Sequence changes in a minibinder directed at maltose O-acetyltransferase

Maltose O-acetyltransferase is a bacterial enzyme that transfers an acetyl group from acetyl-CoA to sugars. The site considered here lies near the start of the chain shown, where short strands alternate with loops.

The target sequence is MGATQVYGTGNIRFGGDALLYPGVYLETEGDGEIVLGKGVVLSSGVHIVARSRIVLGDGCMVGEYASLRDANHTRESGITLRDSPHVARPIVLGREVWIGRGVAVLSGVTLGDHATVGANAVVTRDVAAGETVGGVPAKPLQTR

The starting minibinder, 64 residues long, is MVEIKNPAGIIIRIVLDDGPIEKDVVVPDEQGKDKDLLVTKAPNSKKVTAEYDGKPIEAKEVPQ

Co-folded model of the target and the binder:
């Protein structure tokens, strides 16, 4: 059974009420920070791992097994991947963002207020406020 | 599930299963200062223990 675990430096802040399902994993490394606005829901198995900064605005809902990780190892000559340094770029979700189950949000991405991300998408670029995206890589969907 | 309400009225709700819980997070107090909230549960137990600002705090069992 997956454990609900939090690791890190005490830089995981809740700005208000929150609802956490089993298996939610929150971790900060170094000076990394996770900031969760009020009214956020983190569904089962959600992973949020920050080396710089990951922010979820008020009212965000994050579907089961979604992943928000703001850092990657670099690929450098003469160094194994394991030993290479990380590059981290913040992830920012605005207010009332809806992340479908199984979504991966990559480092450096901003999702505007009320953005929606379809299930199992991989979000590689910013998403405008109110926009719905899906797929791998995620692209705007027609939402009429 | 359990509700843990800090002195500022902020409620953290955690849905339980048989797995363990270890959550060490910060939740602001009435003055907006970050204070530690530590929540633990052993595997295969329904007993949730919570500490806020280093002092025991109730983890109230409520219906889901």
């Amino acid at each position: 059974m997956g454990a609900t675990q939090v690791y890190g430096t005490g830089n995981i802040r809740f700005g208000g009420d929150a609802l956490l399902y089993p298996g939610v994993y929150l971790e900060t490394e170094g000076d990394g920070e996770i900031v969760l606005g009020k009214g956020v829901v983190l569904s089962s198995g959600v992973h949020i791992v920050a080396r710089s900064r990951i922010v979820l605005g008020d009212g965000c809902m994050v579907g089961e097994y979604a992943s928000l990780r703001d850092a990657n190892h670099t690929r450098e000559s003469g160094i194994t991947l394991r030993d290479s340094p990380h590059v981290a770029r913040p992830i920012v979700l605005g207010r009332e963002v809806w992340i479908g189950r199984g979504v991966a949000v990559l480092s450096g991405v901003t999702l505007g207020d009320h953005a929606t991300v379809g299930a199992n998408a991989v979000v590689t670029r910013d998403v405008a406020a109110g926009e719905t995206v899906g797929g791998v890589p995620a692209k705007p969907l027609q939402t009429r | 599930m359990v509700e843990i309400k800090n002195p500022a009225g902020i409620i953290i709700r955690i849905v339980l299963d048989d797995g363990p819980i270890e959550k060490d997070v910060v939740v602001p107090d009435e003055q907006g200062k970050d204070k530690d909230l530590l929540v633990t549960k052993a595997p295969n137990s329904k007993k949730v223990t919570a500490e806020y600002d280093g002092k025991p705090i109730e983890a109230k069992e409520v219906p889901q």

Every structure is a model, and every statement about binding rests on prediction rather than measurement. Each trial mutates the best design so far, called the template, and is judged against it.

Initially, binder residues I11, R13 and V15, in the second strand and following loop, form backbone hydrogen bonds with target A18 and L20. In the binder's third strand, V26 pairs with target I12 and F14. Salt bridges join binder R13 to target D17 and binder D34 to target R13.

In the first trial, D24M is predicted to weaken binding. Aspartate and methionine at this third-strand position both only graze target V6, so the hydrophobic side chain gains no real packing. The contacts do not explain the loss, and the template stands.

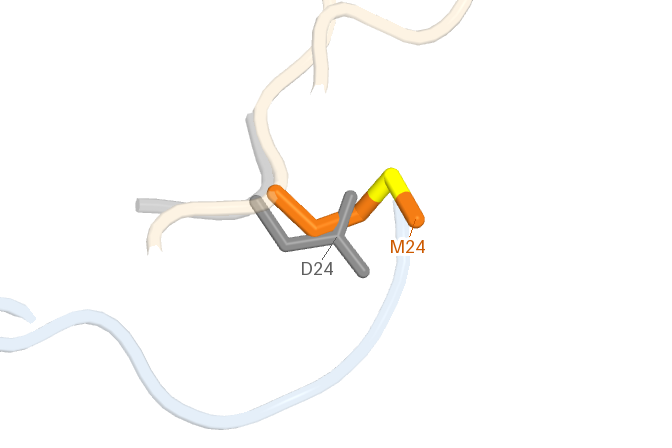
D24M, with the old side chain gray and the new one orange; target residues, blue in other close-ups, are too distant to be drawn. Only one of the repeated predictions is pictured each time, with dashes for its possible hydrogen bonds; a bond that most other predictions lack is treated as absent in the text.

The E22W variant's affinity is estimated to be lower than the template's. The third-strand glutamate brushes target Q5, whereas tryptophan rests against target V6. The added packing may not repay the cost of fitting so large a ring, and the mutation is dropped.

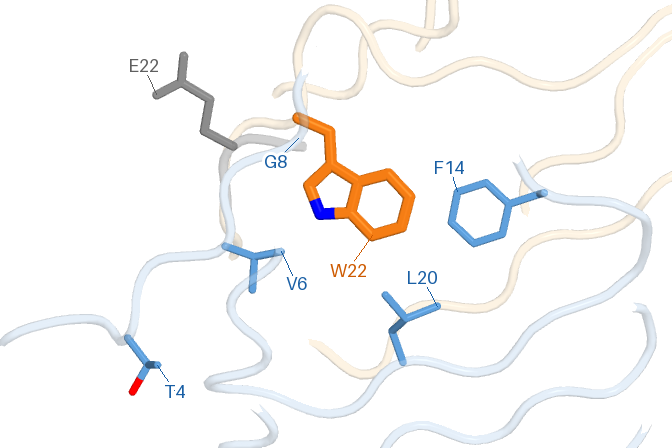
E22W with target T4, V6, G8, F14 and L20.

After R13E/V15L, modelled binding deteriorates sharply, and the binder can no longer be placed reliably. In the template, binder R13 pairs with target D17 and lies against target L19, while binder V15 meets target Y21 and P22. Repulsion between the new glutamate and target D17 is plausible, but the larger leucine could also contribute. Neither is kept.

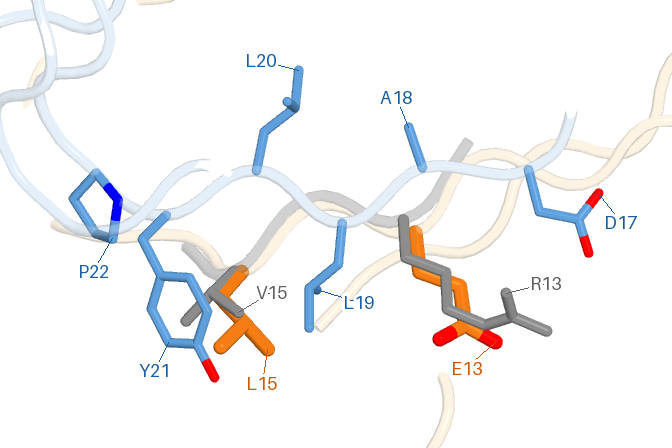
R13E/V15L laid onto the template's pose, with target residues D17 through P22.

I10K/D24Y, in the binder's second and third strands, is predicted to weaken binding greatly. Binder I10 originally sits against target G16, and binder D24 skims target V6. The variant has no dependable pose, so the effects of the new charge and the new ring remain unresolved. Both are discarded.

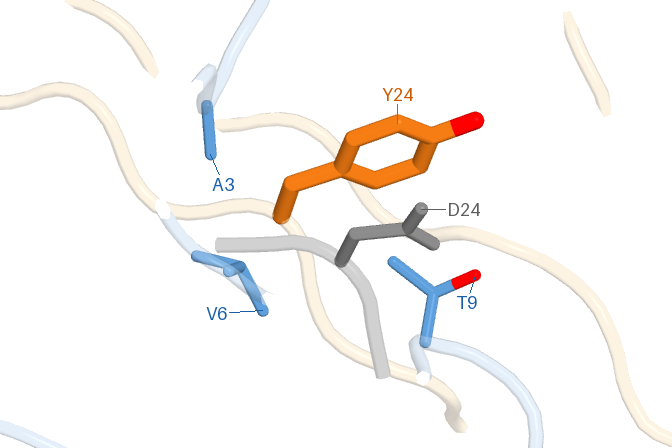
D24Y with target A3, V6 and T9.

With I12V/V26G, computed affinity falls steeply, and the binder's placement is uncertain. In the template, binder I12 contacts target F14, and binder V26 lies against target R13 while making its backbone bonds. Both mutations remove hydrophobic bulk, and glycine favors strands poorly, so looser packing and pairing are possible causes. The template is unchanged.

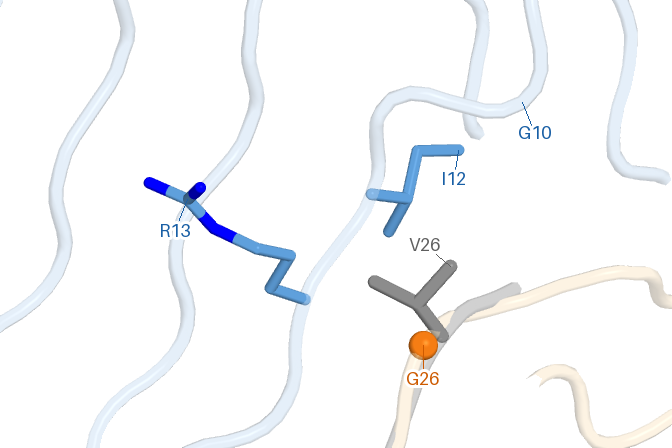
V26G with target G10, I12 and R13.

P28M greatly weakens predicted binding and is rejected. This third-strand proline makes only slight contact with target F14, yet methionine leaves no trustworthy pose. Proline restricts the backbone, so its value may lie in shaping the strand.

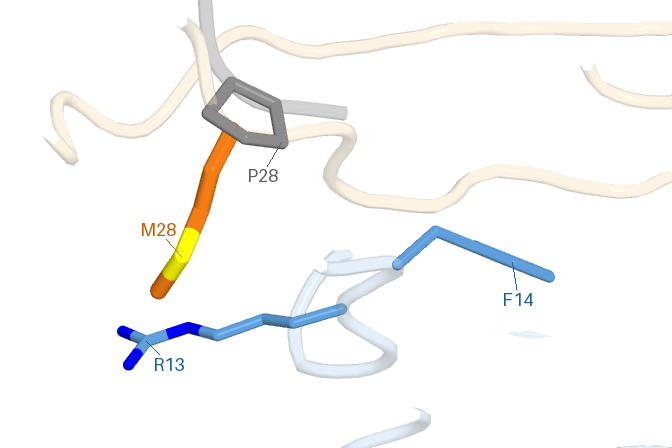
P28M with target R13 and F14.

The L16F variant's affinity is estimated to be far below that of the template, which is retained. The leucine, in the loop after the second strand, scarcely reaches target P22, and the variant cannot be positioned with confidence. So faint a contact explains little, though the ring might disturb the binder's own packing.

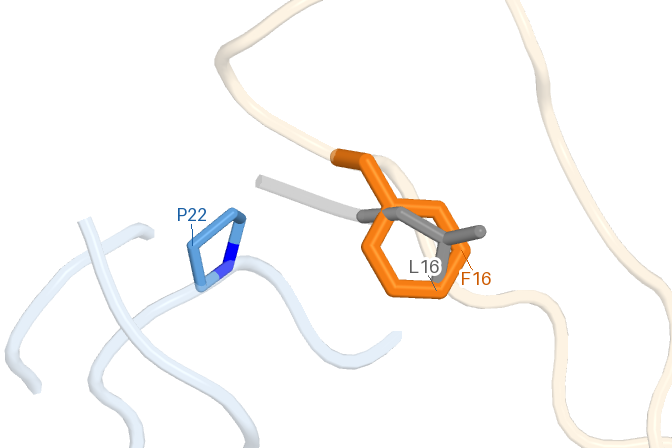
L16F with target P22.

Modelled binding after I11Y/D17E deteriorates severely. Binder I11 originally hydrogen-bonds through its backbone to target D17 and A18, while binder D17, in the loop, leans on target P22. No reliable arrangement emerges for the variant, so neither mutation can be singled out, and both are set aside.

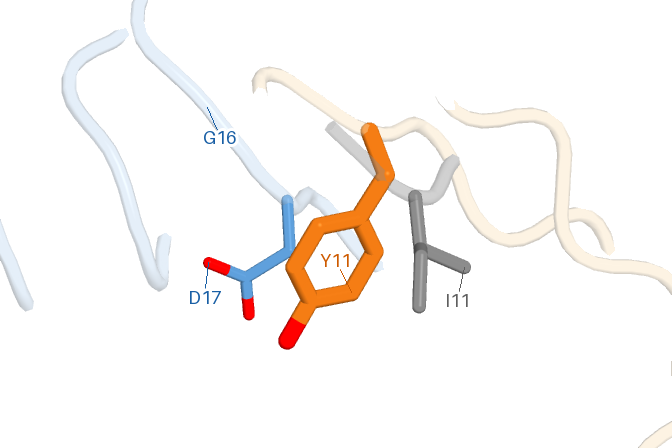
I11Y with target G16 and D17.

V26R, in the binder's third strand, is predicted to strengthen binding. Arginine preserves valine's backbone bonds to target I12 and F14 and its packing against target R13, and also reaches target G10. A longer side chain probably covers more of this surface. V26R enters the template.

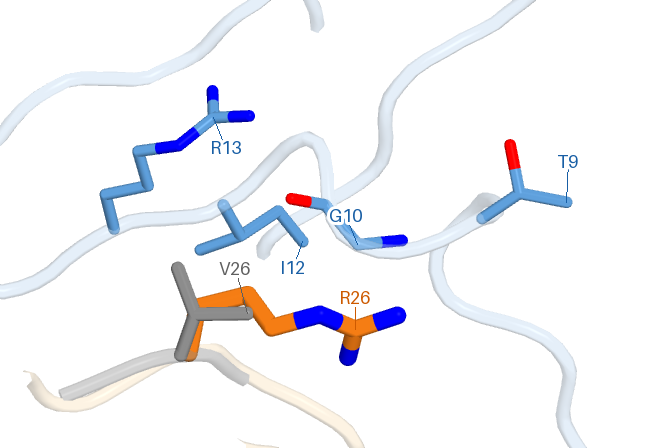
V26R with target T9, G10, I12 and R13.

With K23A, computed affinity rises substantially. The third-strand lysine lies against target L20 and hydrogen-bonds to the backbone of target V24, whereas alanine merely brushes target G8. Meanwhile, binder V15 and D17 gain backbone hydrogen bonds to target Q5. Removing a charge from hydrophobic surroundings may let the binder settle more closely. K23A is carried forward.

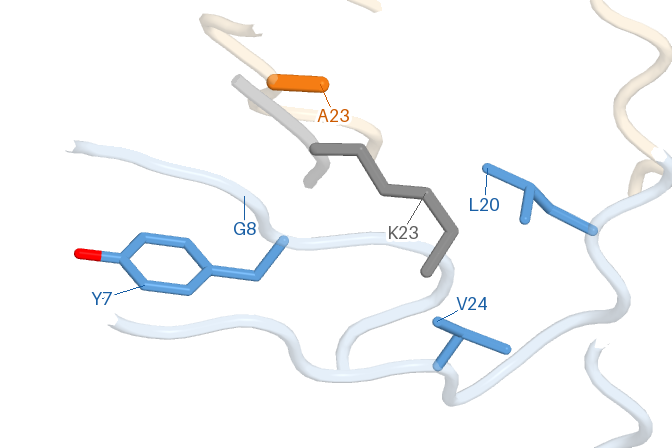
K23A with target Y7, G8, L20 and V24.

R13I weakens predicted binding. Isoleucine keeps the backbone pairing and the contact with target L19 but cannot form the salt bridge to target D17. The binder loop's new bonds to target Q5 also disappear. This single mutation suggests that the charge pair matters, and arginine stays.

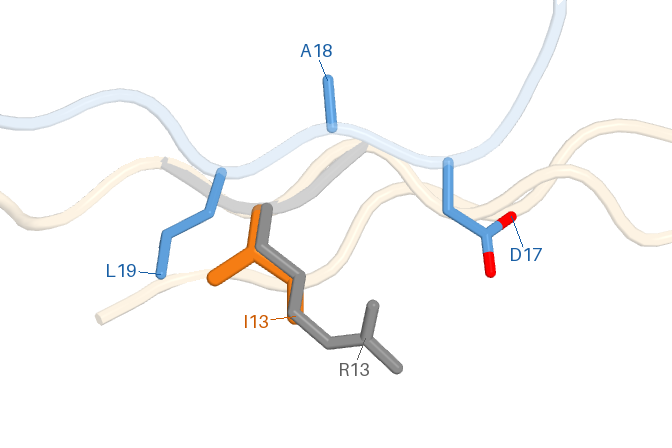
R13I with target D17, A18 and L19.

The V15S/L16W variant's affinity is estimated to be much lower than the template's. Serine retains valine's contacts with target L20, Y21 and P22 but loses the bond to target Q5, and tryptophan, like leucine, only skirts target P22. Despite new packing at target M1 and G10, binder R13 loses its salt bridge and binder D17 its hold on target Q5. The pair may shift the loop, and is not adopted.

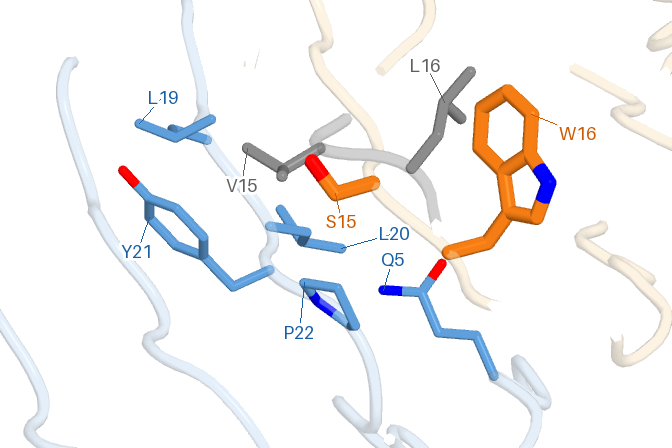
V15S/L16W with target Q5, L19, L20, Y21 and P22.

After G19L, modelled binding deteriorates markedly. The loop glycine lightly touches target A3 and Q5. Leucine packs against target A3, but binder P20 loses its backbone bond to target V6, and binder E22 loses contact with target Y7. Glycine probably permits a turn that leucine strains, and it remains in the template.

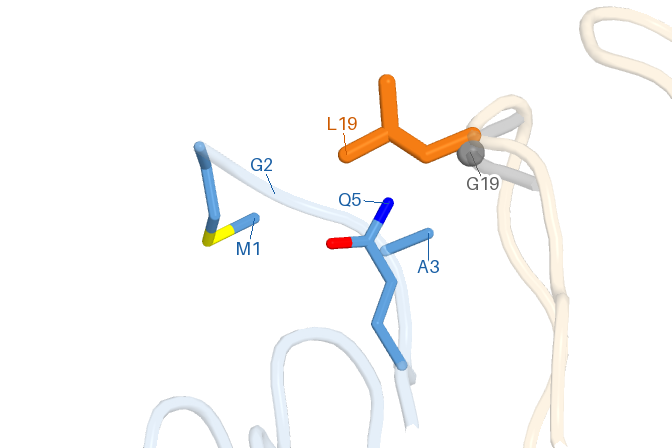
G19L with target M1, G2, A3 and Q5.

A23L/L38K, in the binder's third and fourth strands, is predicted to strengthen binding. Where alanine hardly meets target G8, leucine nestles against target V6, G8 and L20. Binder D17, P20 and E22 gain contacts with target T4, Q5 and T9, respectively, although the loop's hydrogen bonds to target Q5 are lost. Neither residue at binder position 38 contacts the target consistently. Hydrophobic filling at position 23 is a plausible explanation, but the trial does not isolate it. Both mutations join the template.

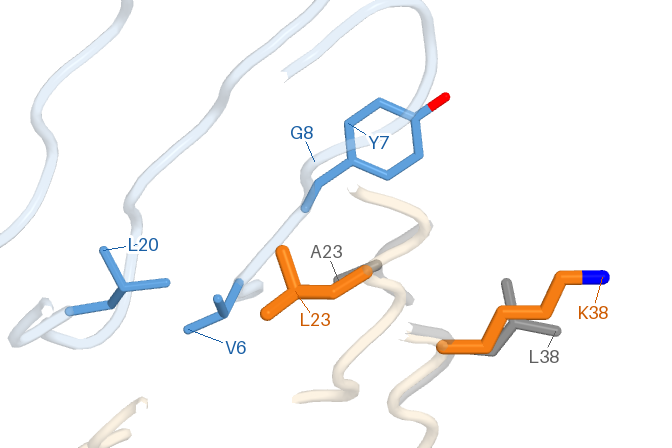
A23L/L38K with target V6, Y7, G8 and L20.

With R26F, computed affinity stays about where it was. In this template, the arginine also hydrogen-bonds to target N11 and forms a salt bridge with target E33. Phenylalanine loses both, and contacts elsewhere with target T9 and L20 lapse, but the backbone pairing and packing against target R13 persist. The polar side-chain contacts thus appear dispensable. The template keeps arginine.

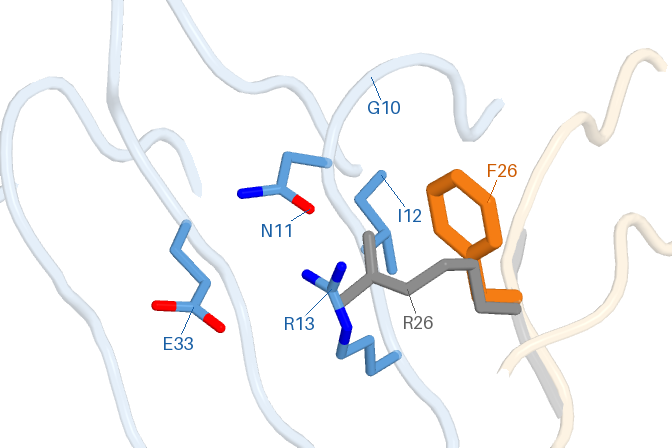
R26F with target G10, N11, I12, R13 and E33.

L23H/V25L is predicted to weaken binding greatly and is rejected. Histidine trades leucine's contacts with target V6, G8 and L20 for target V24, while binder position 25 still meets target I12 and F14. Binder R26 gains a bond to target G10, but the loop loses its bonds to target T4 and V6. A polar ring may suit this hydrophobic patch poorly, although V25L could share responsibility.

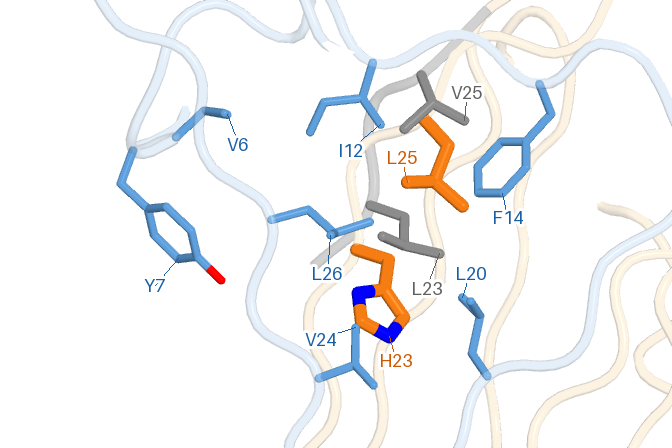
L23H/V25L with target V6, Y7, I12, F14, L20, V24 and L26.

The R26M variant's affinity is estimated to be close to the template's, and arginine is retained. Like phenylalanine, methionine gives up the interactions with target N11 and E33 while keeping the backbone bonds and the contact with target R13. Reach and packing appear to count for more here than charge.

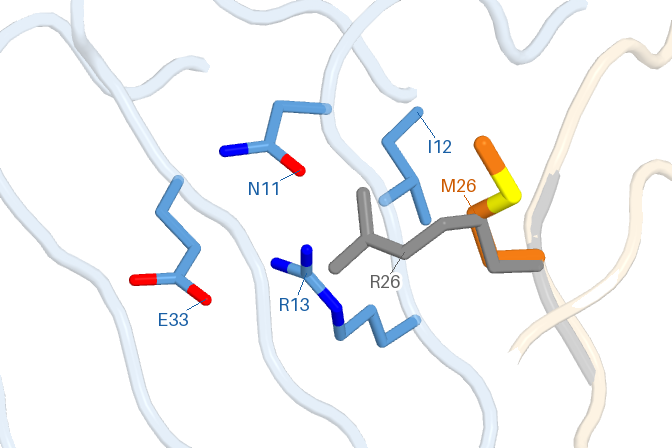
R26M with target N11, I12, R13 and E33.

The best design carries K23L/V26R/L38K relative to the start. It is predicted to bind far better than the starting design, and its interface is modelled with confidence.

Its sequence is MVEIKNPAGIIIRIVLDDGPIELDVRVPDEQGKDKDLKVTKAPNSKKVTAEYDGKPIEAKEVPQ

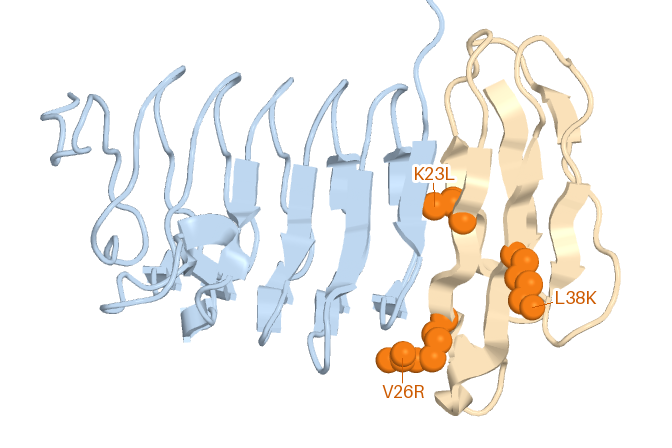
The final complex, with the target pale blue, the binder pale orange and the side chains that differ from the start as orange spheres.

The predictions favor a binder that pairs its backbone with the target's along several stretches: binder positions 11, 13 and 15 with target A18 and L20; binder 19, 20, 22 and 24 with target T4, V6 and G8; and binder 26 with target I12 and F14. Around this framework, hydrophobic binder residues I12 and V25 cover target F14, binder V15 meets target Y21 and P22, and binder D34 offsets the charge of target R13.

Among the binder's side chains, the predictions favor arginine at 13, opposite target D17, and an aliphatic residue at 23, where the best design has leucine and designs with lysine or histidine fare worse. Position 26 appears to need a long or large side chain, with arginine, methionine and phenylalanine comparable. The predictions also favor keeping binder L16, G19 and P28, which probably maintain its shape, and avoiding large hydrophobic replacements at 22 and 24, where extra bulk beside the target lowers the expected affinity.